Client: A methionine on a strand lies at the heart of this site, on a nucleoside deaminase from Alcaligenaceae. The binder is a nanobody, and both chains are numbered sequentially.

Target: MTNTYVDSTELSPRDMKLLRQTIVLSEQSKNSGRHPFAALVADGNGTIVCMAGNNSMPPEGDPTQHAELRAAAEAAKLLSPEELAKCTLYTSAEPCCMCSGAIYWCGIGRVVYALAEEKLLELTGDHPENPTFSLPCREVFARGQRPVTVIGPLIEEEAAVPHHGFWT

Starting nanobody: EVQLVESGGGLVQPGGSLRLSCAASGGTIYGALIGWFRQAPGKEREFVAAISQLLEYTAYADSVKGRFTISADNSKNTAYLQMNSLKPEDTAVYYCAKHDDFSLVDWGQGTLVTVSS

A model of the two together, with the target as the first chain:
Amino acid sequence: MTNTYVDSTELSPRDMKLLRQTIVLSEQSKNSGRHPFAALVADGNGTIVCMAGNNSMPPEGDPTQHAELRAAAEAAKLLSPEELAKCTLYTSAEPCCMCSGAIYWCGIGRVVYALAEEKLLELTGDHPENPTFSLPCREVFARGQRPVTVIGPLIEEEAAVPHHGFWT
Amino acid sequence: EVQLVESGGGLVQPGGSLRLSCAASGGTIYGALIGWFRQAPGKEREFVAAISQLLEYTAYADSVKGRFTISADNSKNTAYLQMNSLKPEDTAVYYCAKHDDFSLVDWGQGTLVTVSS
Repeated sequence: MTNTYVDSTELSPRDMKLLRQTIVLSEQSKNSGRHPFAALVADGNGTIVCMAGNNSMPPEGDPTQHAELRAAAEAAKLLSPEELAKCTLYTSAEPCCMCSGAIYWCGIGRVVYALAEEKLLELTGDHPENPTFSLPCREVFARGQRPVTVIGPLIEEEAAVPHHGFWT
Repeated sequence: EVQLVESGGGLVQPGGSLRLSCAASGGTIYGALIGWFRQAPGKEREFVAAISQLLEYTAYADSVKGRFTISADNSKNTAYLQMNSLKPEDTAVYYCAKHDDFSLVDWGQGTLVTVSS
């Protein structure tokens, strides 16, 4: 069995600022009537390339339009493979297995996430709009042919604030 | 429908200044990432500067740092690019772009900046 992901705790102040910005964006997603998730992609210099909230509910969206998938897909349209390998995707919640696959296929080299999927499940329970898959992103990345650096969970109490009261 | 209209381009001598405006209609700029990009003839479009007011975020390409300043005025729903110490290499069509949750990227039509003696 080949393990190709890299688990890390190395963080910069810039990483923490960008991660907190996804939490601000997740609150914006909630305030616009969507699920309180957001992601952004920053290049190797820390410049934000793109950002996205959740768009998983009809009629405007579809169930695949999670924040991480949308942000990764958009970054892939804008950047070369070499540039994408130096990018970090920041997300307010641990990417689900679908979004982990999207991050991998887009060639993004590093993921920093706030709210763990396990803790998100405690907030969402059996809510029909978020039937949590419970397959950790690290398990997805471990099956790939290139490494993806993963950092998280981080600042979970802050990241959970937009979710309070949302799933009930 | 979101529309972006750039203005303020023109002919200027090296060392001069211009201020570009990007007026938005059909949507607010507050929660968006607003960027300026430029494209010289025969070259690919390149990043110049970006701002997000909600995120308290600004960024600049290395080639313009210290010379250009991006800002925004929510009451006018307009972003600005103040360009100082202009060089011939800054000659390009300048585009503003709005990136937000509903619209991945909306582009303006562009405004020409020519820096020439």

Consultant: However plausible they seem, the structures and binding effects here are computed, not measured. Each candidate is compared with the incumbent, the best design so far.

Client: The binder's Leu104, in CDR3, grazes the target's Glu74 and Lys77. Is binding lost with Leu104 to His?

Consultant: Yes, predicted binding declines, so leucine stays. Histidine finds no steady partner, and the binder's Asp101 loses its hydrogen bond to target Gly53 and salt bridge to Arg70, suggesting a disturbed loop.

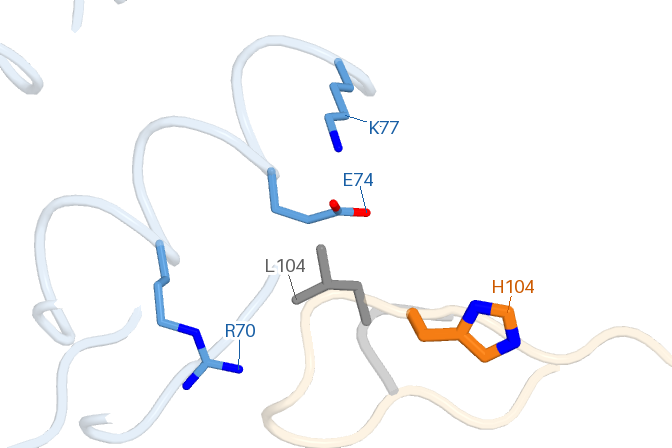
Leu104 to His, with the old side chain gray, the new one orange, and target Arg70, Glu74 and Lys77 blue. Here and below, any dashes link polar atoms that lie close in one sampled model; some don't hold up in repeat predictions, and the text doesn't count them.

Client: CDR3's Asp101 forms salt bridges with target Arg34 and Arg70 and hydrogen-bonds to Gly53. Should I expect Asp101 to Leu to boost binding?

Consultant: Yes, a boost is predicted, making this the incumbent. Leucine nestles against target Leu25, Gln28, Ser29, Met51, Ala52 and Gly53, while its backbone bonds to Gly53 and Arg70. Filling this partly nonpolar hollow probably outweighs the lost salt bridges.

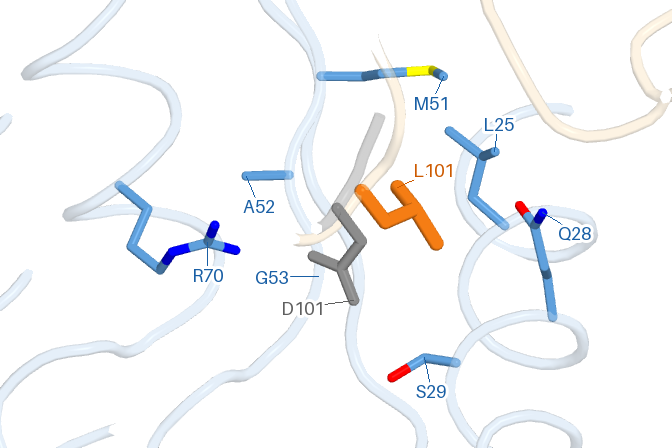
Asp101 to Leu among target Leu25, Gln28, Met51 and Gly53.

Client: CDR1's Gly31 bonds through its backbone to target Gln28, and CDR2's Glu56 brushes target Lys17. What would you anticipate from Gly31 to Thr with Glu56 to Asp?

Consultant: Essentially no predicted change, so neither is kept. Threonine rests against Gln28 in place of the hydrogen bond, perhaps an even trade, and aspartate still only brushes Lys17.

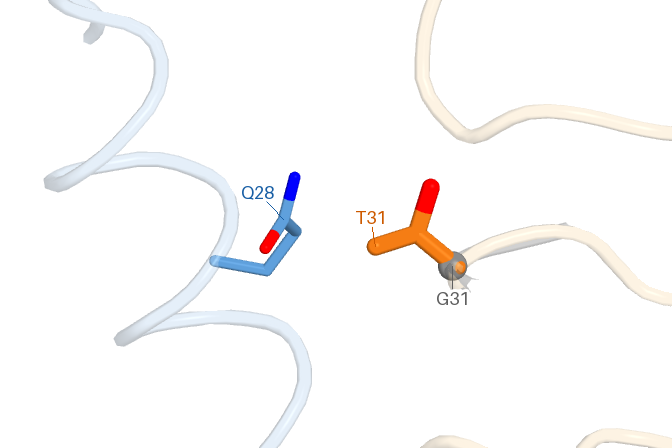
Gly31 to Thr beside target Gln28.

Client: CDR3's Phe102 lies against target Ser29, Ser32, Arg34 and Gly53, while Leu104 skims Glu74 and Lys77. Describe how a candidate with Phe102 to Gly and Leu104 to Gly binds.

Consultant: In the model it binds much like the incumbent, which stays. Both side chains' contacts vanish, but the Gly102 backbone bonds to target Arg70, possibly compensating.

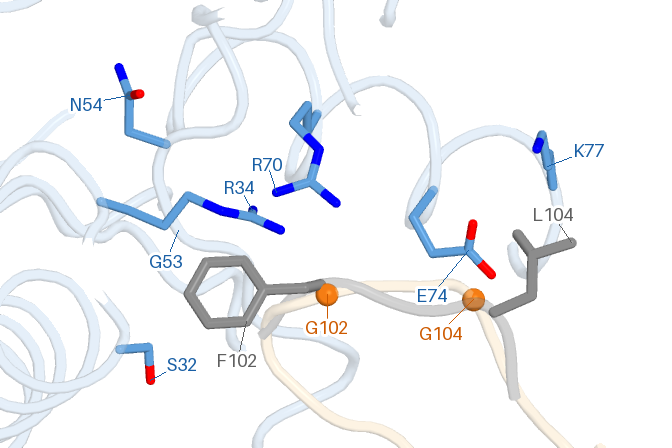
Phe102 to Gly and Leu104 to Gly, with target Arg34, Arg70 and Glu74.

Client: Binder Gly31 still bonds to target Gln28, and binder Leu104 still skims Glu74 and Lys77. Any binding penalty from Gly31 to Thr with Leu104 to Ser?

Consultant: None; it's a predicted bonus, and both carry forward. Threonine leans on Gln28, serine grazes Glu74, and binder Phe102 gains a backbone bond to target Arg70. CDR3 may settle better, though neither mutation can take sole credit.

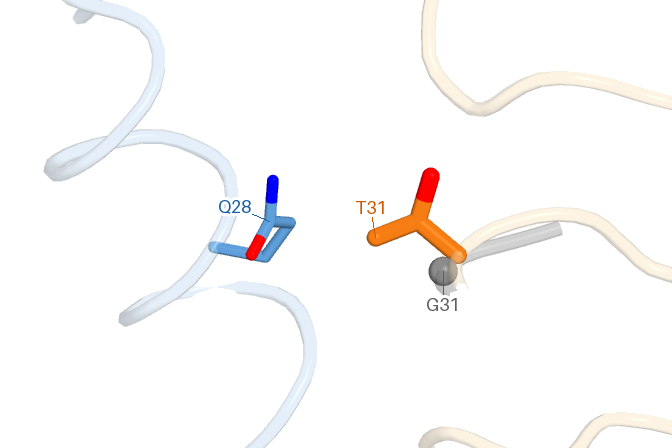
Gly31 to Thr next to target Gln28.

Client: CDR2's Leu55 sits against Gln21, Val24 and Leu25 on a target helix, its backbone bonded to Gln21. Is Leu55 to Arg tolerated without loss of affinity?

Consultant: No, predicted affinity falls sharply, so leucine stays. Arginine reaches target Gln28 and Met51 instead, and neighboring binder residues lose contacts. A long, charged side chain seems ill suited to this greasy patch.

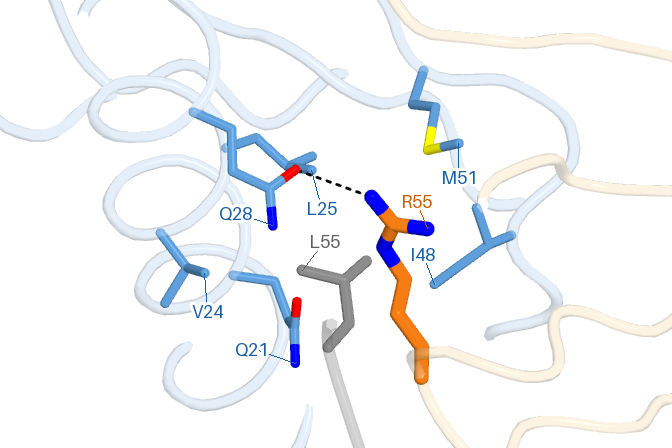
Leu55 to Arg with target Gln21, Val24, Leu25, Gln28 and Met51.

Client: CDR1's Tyr30 has no lasting contact with the target. Is binding lost with Tyr30 to Ser?

Consultant: No, it's predicted to be preserved, and the incumbent stands. Serine engages nothing either, which probably explains the tie.

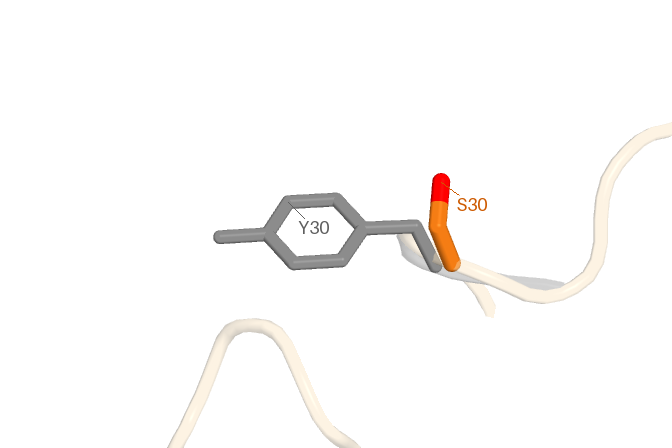
Tyr30 to Ser, with no target residue close enough to show.

Client: CDR1's Leu33 covers target Ile48 and Met51; binder Phe102 meets target Ser29, Ser32, Arg34, Gly53 and Arg70. Should I expect a boost from Leu33 to Asp with Phe102 to Tyr?

Consultant: No, expect a steep decline; both are dropped. Tyrosine hydrogen-bonds to both serines, but aspartate hardly reaches Ile48 or Met51. Replacing their nonpolar cover with a charge is the likelier cause, though the pairing leaves that unproven.

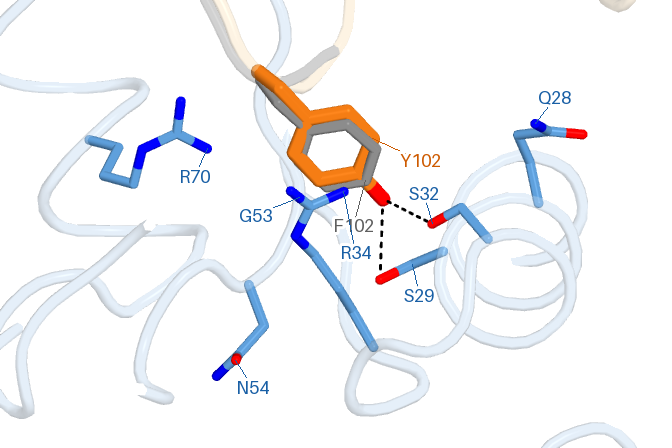
Phe102 to Tyr near target Ser29, Ser32, Arg34 and Gly53.

Client: CDR2's Tyr57 rests on target Ile48 and hydrogen-bonds to its backbone. If you tried Tyr57 to Gln, what would you anticipate?

Consultant: A decline in predicted binding, so tyrosine remains. Glutamine still touches Ile48 but bonds to target Gln21 instead, and binder Thr31 slips off target Gln28. The ring and its bond to the backbone probably anchor this edge better.

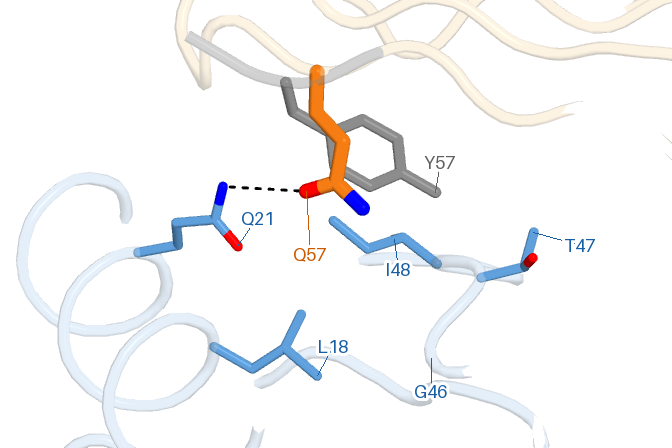
Tyr57 to Gln with target Gln21, Thr47 and Ile48.

Client: The binder's Ser104 only grazes target Glu74. Describe how the Ser104 to Ala candidate binds compared with the incumbent.

Consultant: Its computed binding is about equal, so serine stays. Alanine makes no stable contact, suggesting the hydroxyl contributes little.

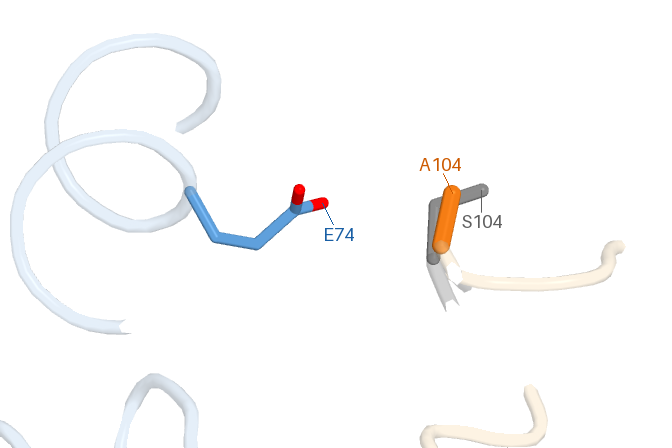
Ser104 to Ala near target Glu74.

Client: Binder Tyr57 holds target Ile48, and CDR3's Ser103 lightly touches target Arg70. Any penalty from Tyr57 to Met with Ser103 to Tyr?

Consultant: Yes, a large predicted penalty, and neither is kept. Methionine touches Ile48 without the hydrogen bond, while tyrosine merely skims target Arg34, Glu60 and Arg70. Binder His99 also loses its bond to target Met51. Both loops may be loosened, but the blame can't be divided.

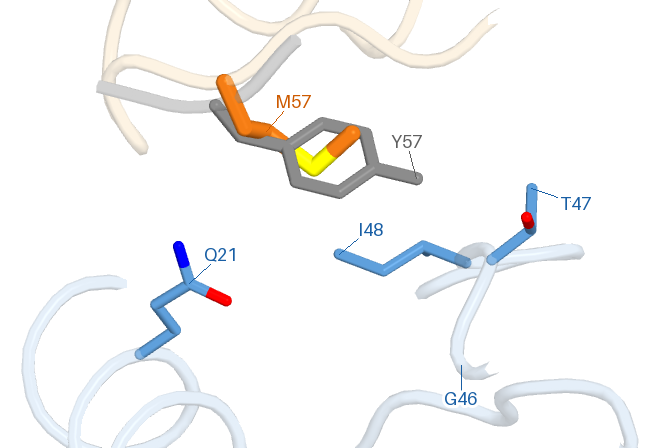
Tyr57 to Met beside target Gly46, Thr47 and Ile48.

Client: Back to binder Leu55, against target Gln21, Val24 and Leu25. Is Leu55 to Phe tolerated without loss of affinity?

Consultant: No, modelled affinity drops heavily, and the incumbent holds. The ring touches Gln21 and Leu25 but loses Val24 and the backbone bond. Shape apparently matters here as well as hydrophobicity.

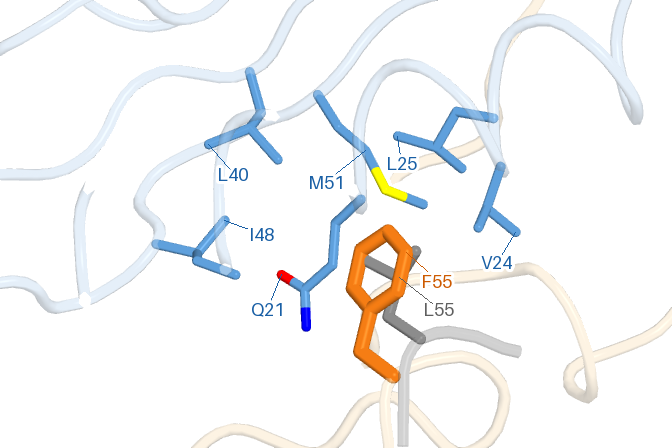
Leu55 to Phe among target Gln21, Val24 and Leu25.

Client: Binder Thr31 leans on target Gln28, and binder Ser103 brushes target Arg70. Is binding lost with Thr31 to Ser plus Ser103 to Gly?

Consultant: No, predicted binding is preserved, though neither is adopted. Serine keeps the Gln28 contact and glycine's backbone bonds to Arg70, so the trimmed atoms seem dispensable.

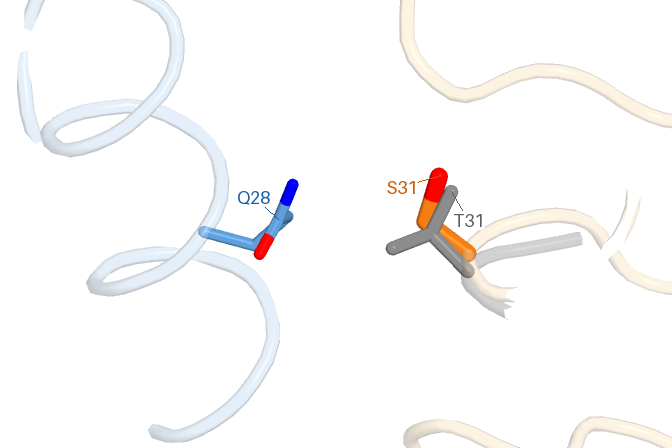
Thr31 to Ser beside target Gln28.

Client: CDR2's Leu54 contacts target Val24 and Gln28, alongside Leu55 on that helix. Should I expect Leu54 to Gln with Leu55 to Val to boost binding?

Consultant: No, expect a decline; both leucines stay. Valine retains Leu55's contacts, while glutamine bonds to Gln28 but leaves Val24, and binder Leu33 loses target Ile48. Thinner nonpolar coverage, from either mutation, may be responsible.

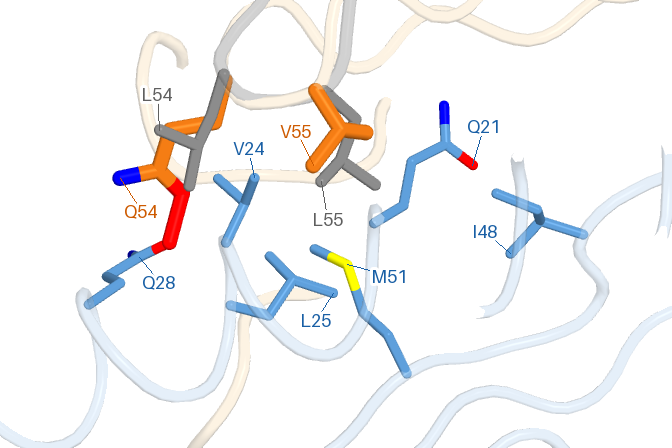
Leu54 to Gln and Leu55 to Val, with target Gln21, Val24, Leu25 and Gln28.

Client: CDR3's His99 touches target Cys50, Met51 and Glu74, and bonds to Met51's backbone. What would you anticipate from His99 to Asn?

Consultant: A predicted improvement, giving a new incumbent. Asparagine keeps those interactions except with Glu74, and the backbone bond to target Arg70 passes from binder Phe102 to Ser103. The contacts don't clearly explain the gain.

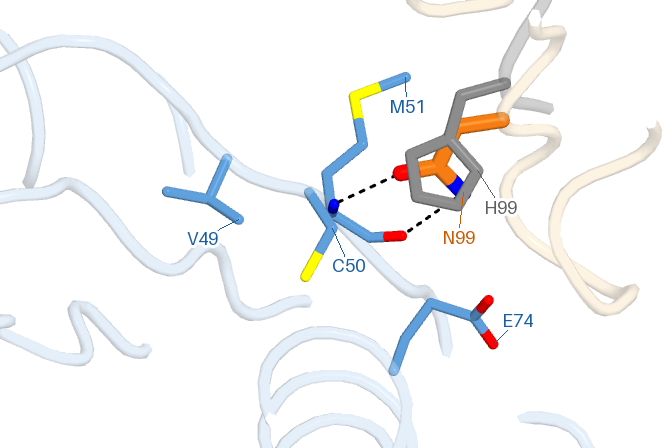
His99 to Asn with target Cys50, Met51 and Glu74.

Client: Which design is best overall?

Consultant: The one combining Gly31 to Thr, His99 to Asn, Asp101 to Leu and Leu104 to Ser. It is predicted to bind far better than the start, with a confidently modelled interface.

Final nanobody: EVQLVESGGGLVQPGGSLRLSCAASGGTIYTALIGWFRQAPGKEREFVAAISQLLEYTAYADSVKGRFTISADNSKNTAYLQMNSLKPEDTAVYYCAKNDLFSSVDWGQGTLVTVSS

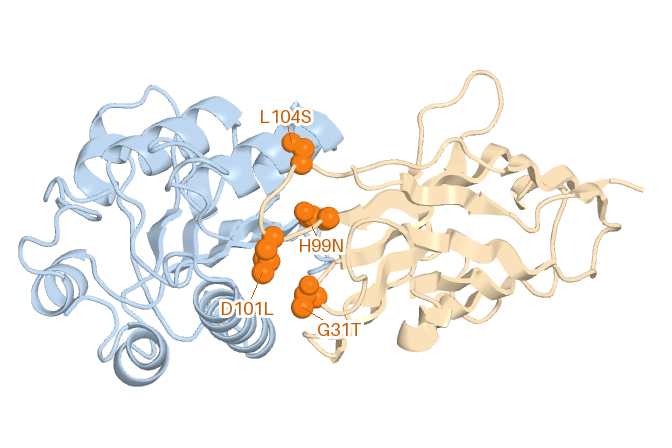
The final complex, with the target pale blue, the binder pale orange and the mutated side chains as orange spheres.

Client: What does this target want from a binder?

Consultant: The predictions favor well-fitted nonpolar side chains: binder Leu101 between the target's helix and strand, Leu54 and Leu55 around target Val24, and Leu33 over target Ile48 and Met51. They also favor hydrogen bonds to the target's backbone, from binder Tyr57 and Asn99. Small residues suit binder positions 31 and 104, while 30 and 102 look more forgiving. They argue against arginine or phenylalanine at 55, histidine at 104, replacing Tyr57 and, less certainly, a charge at 33.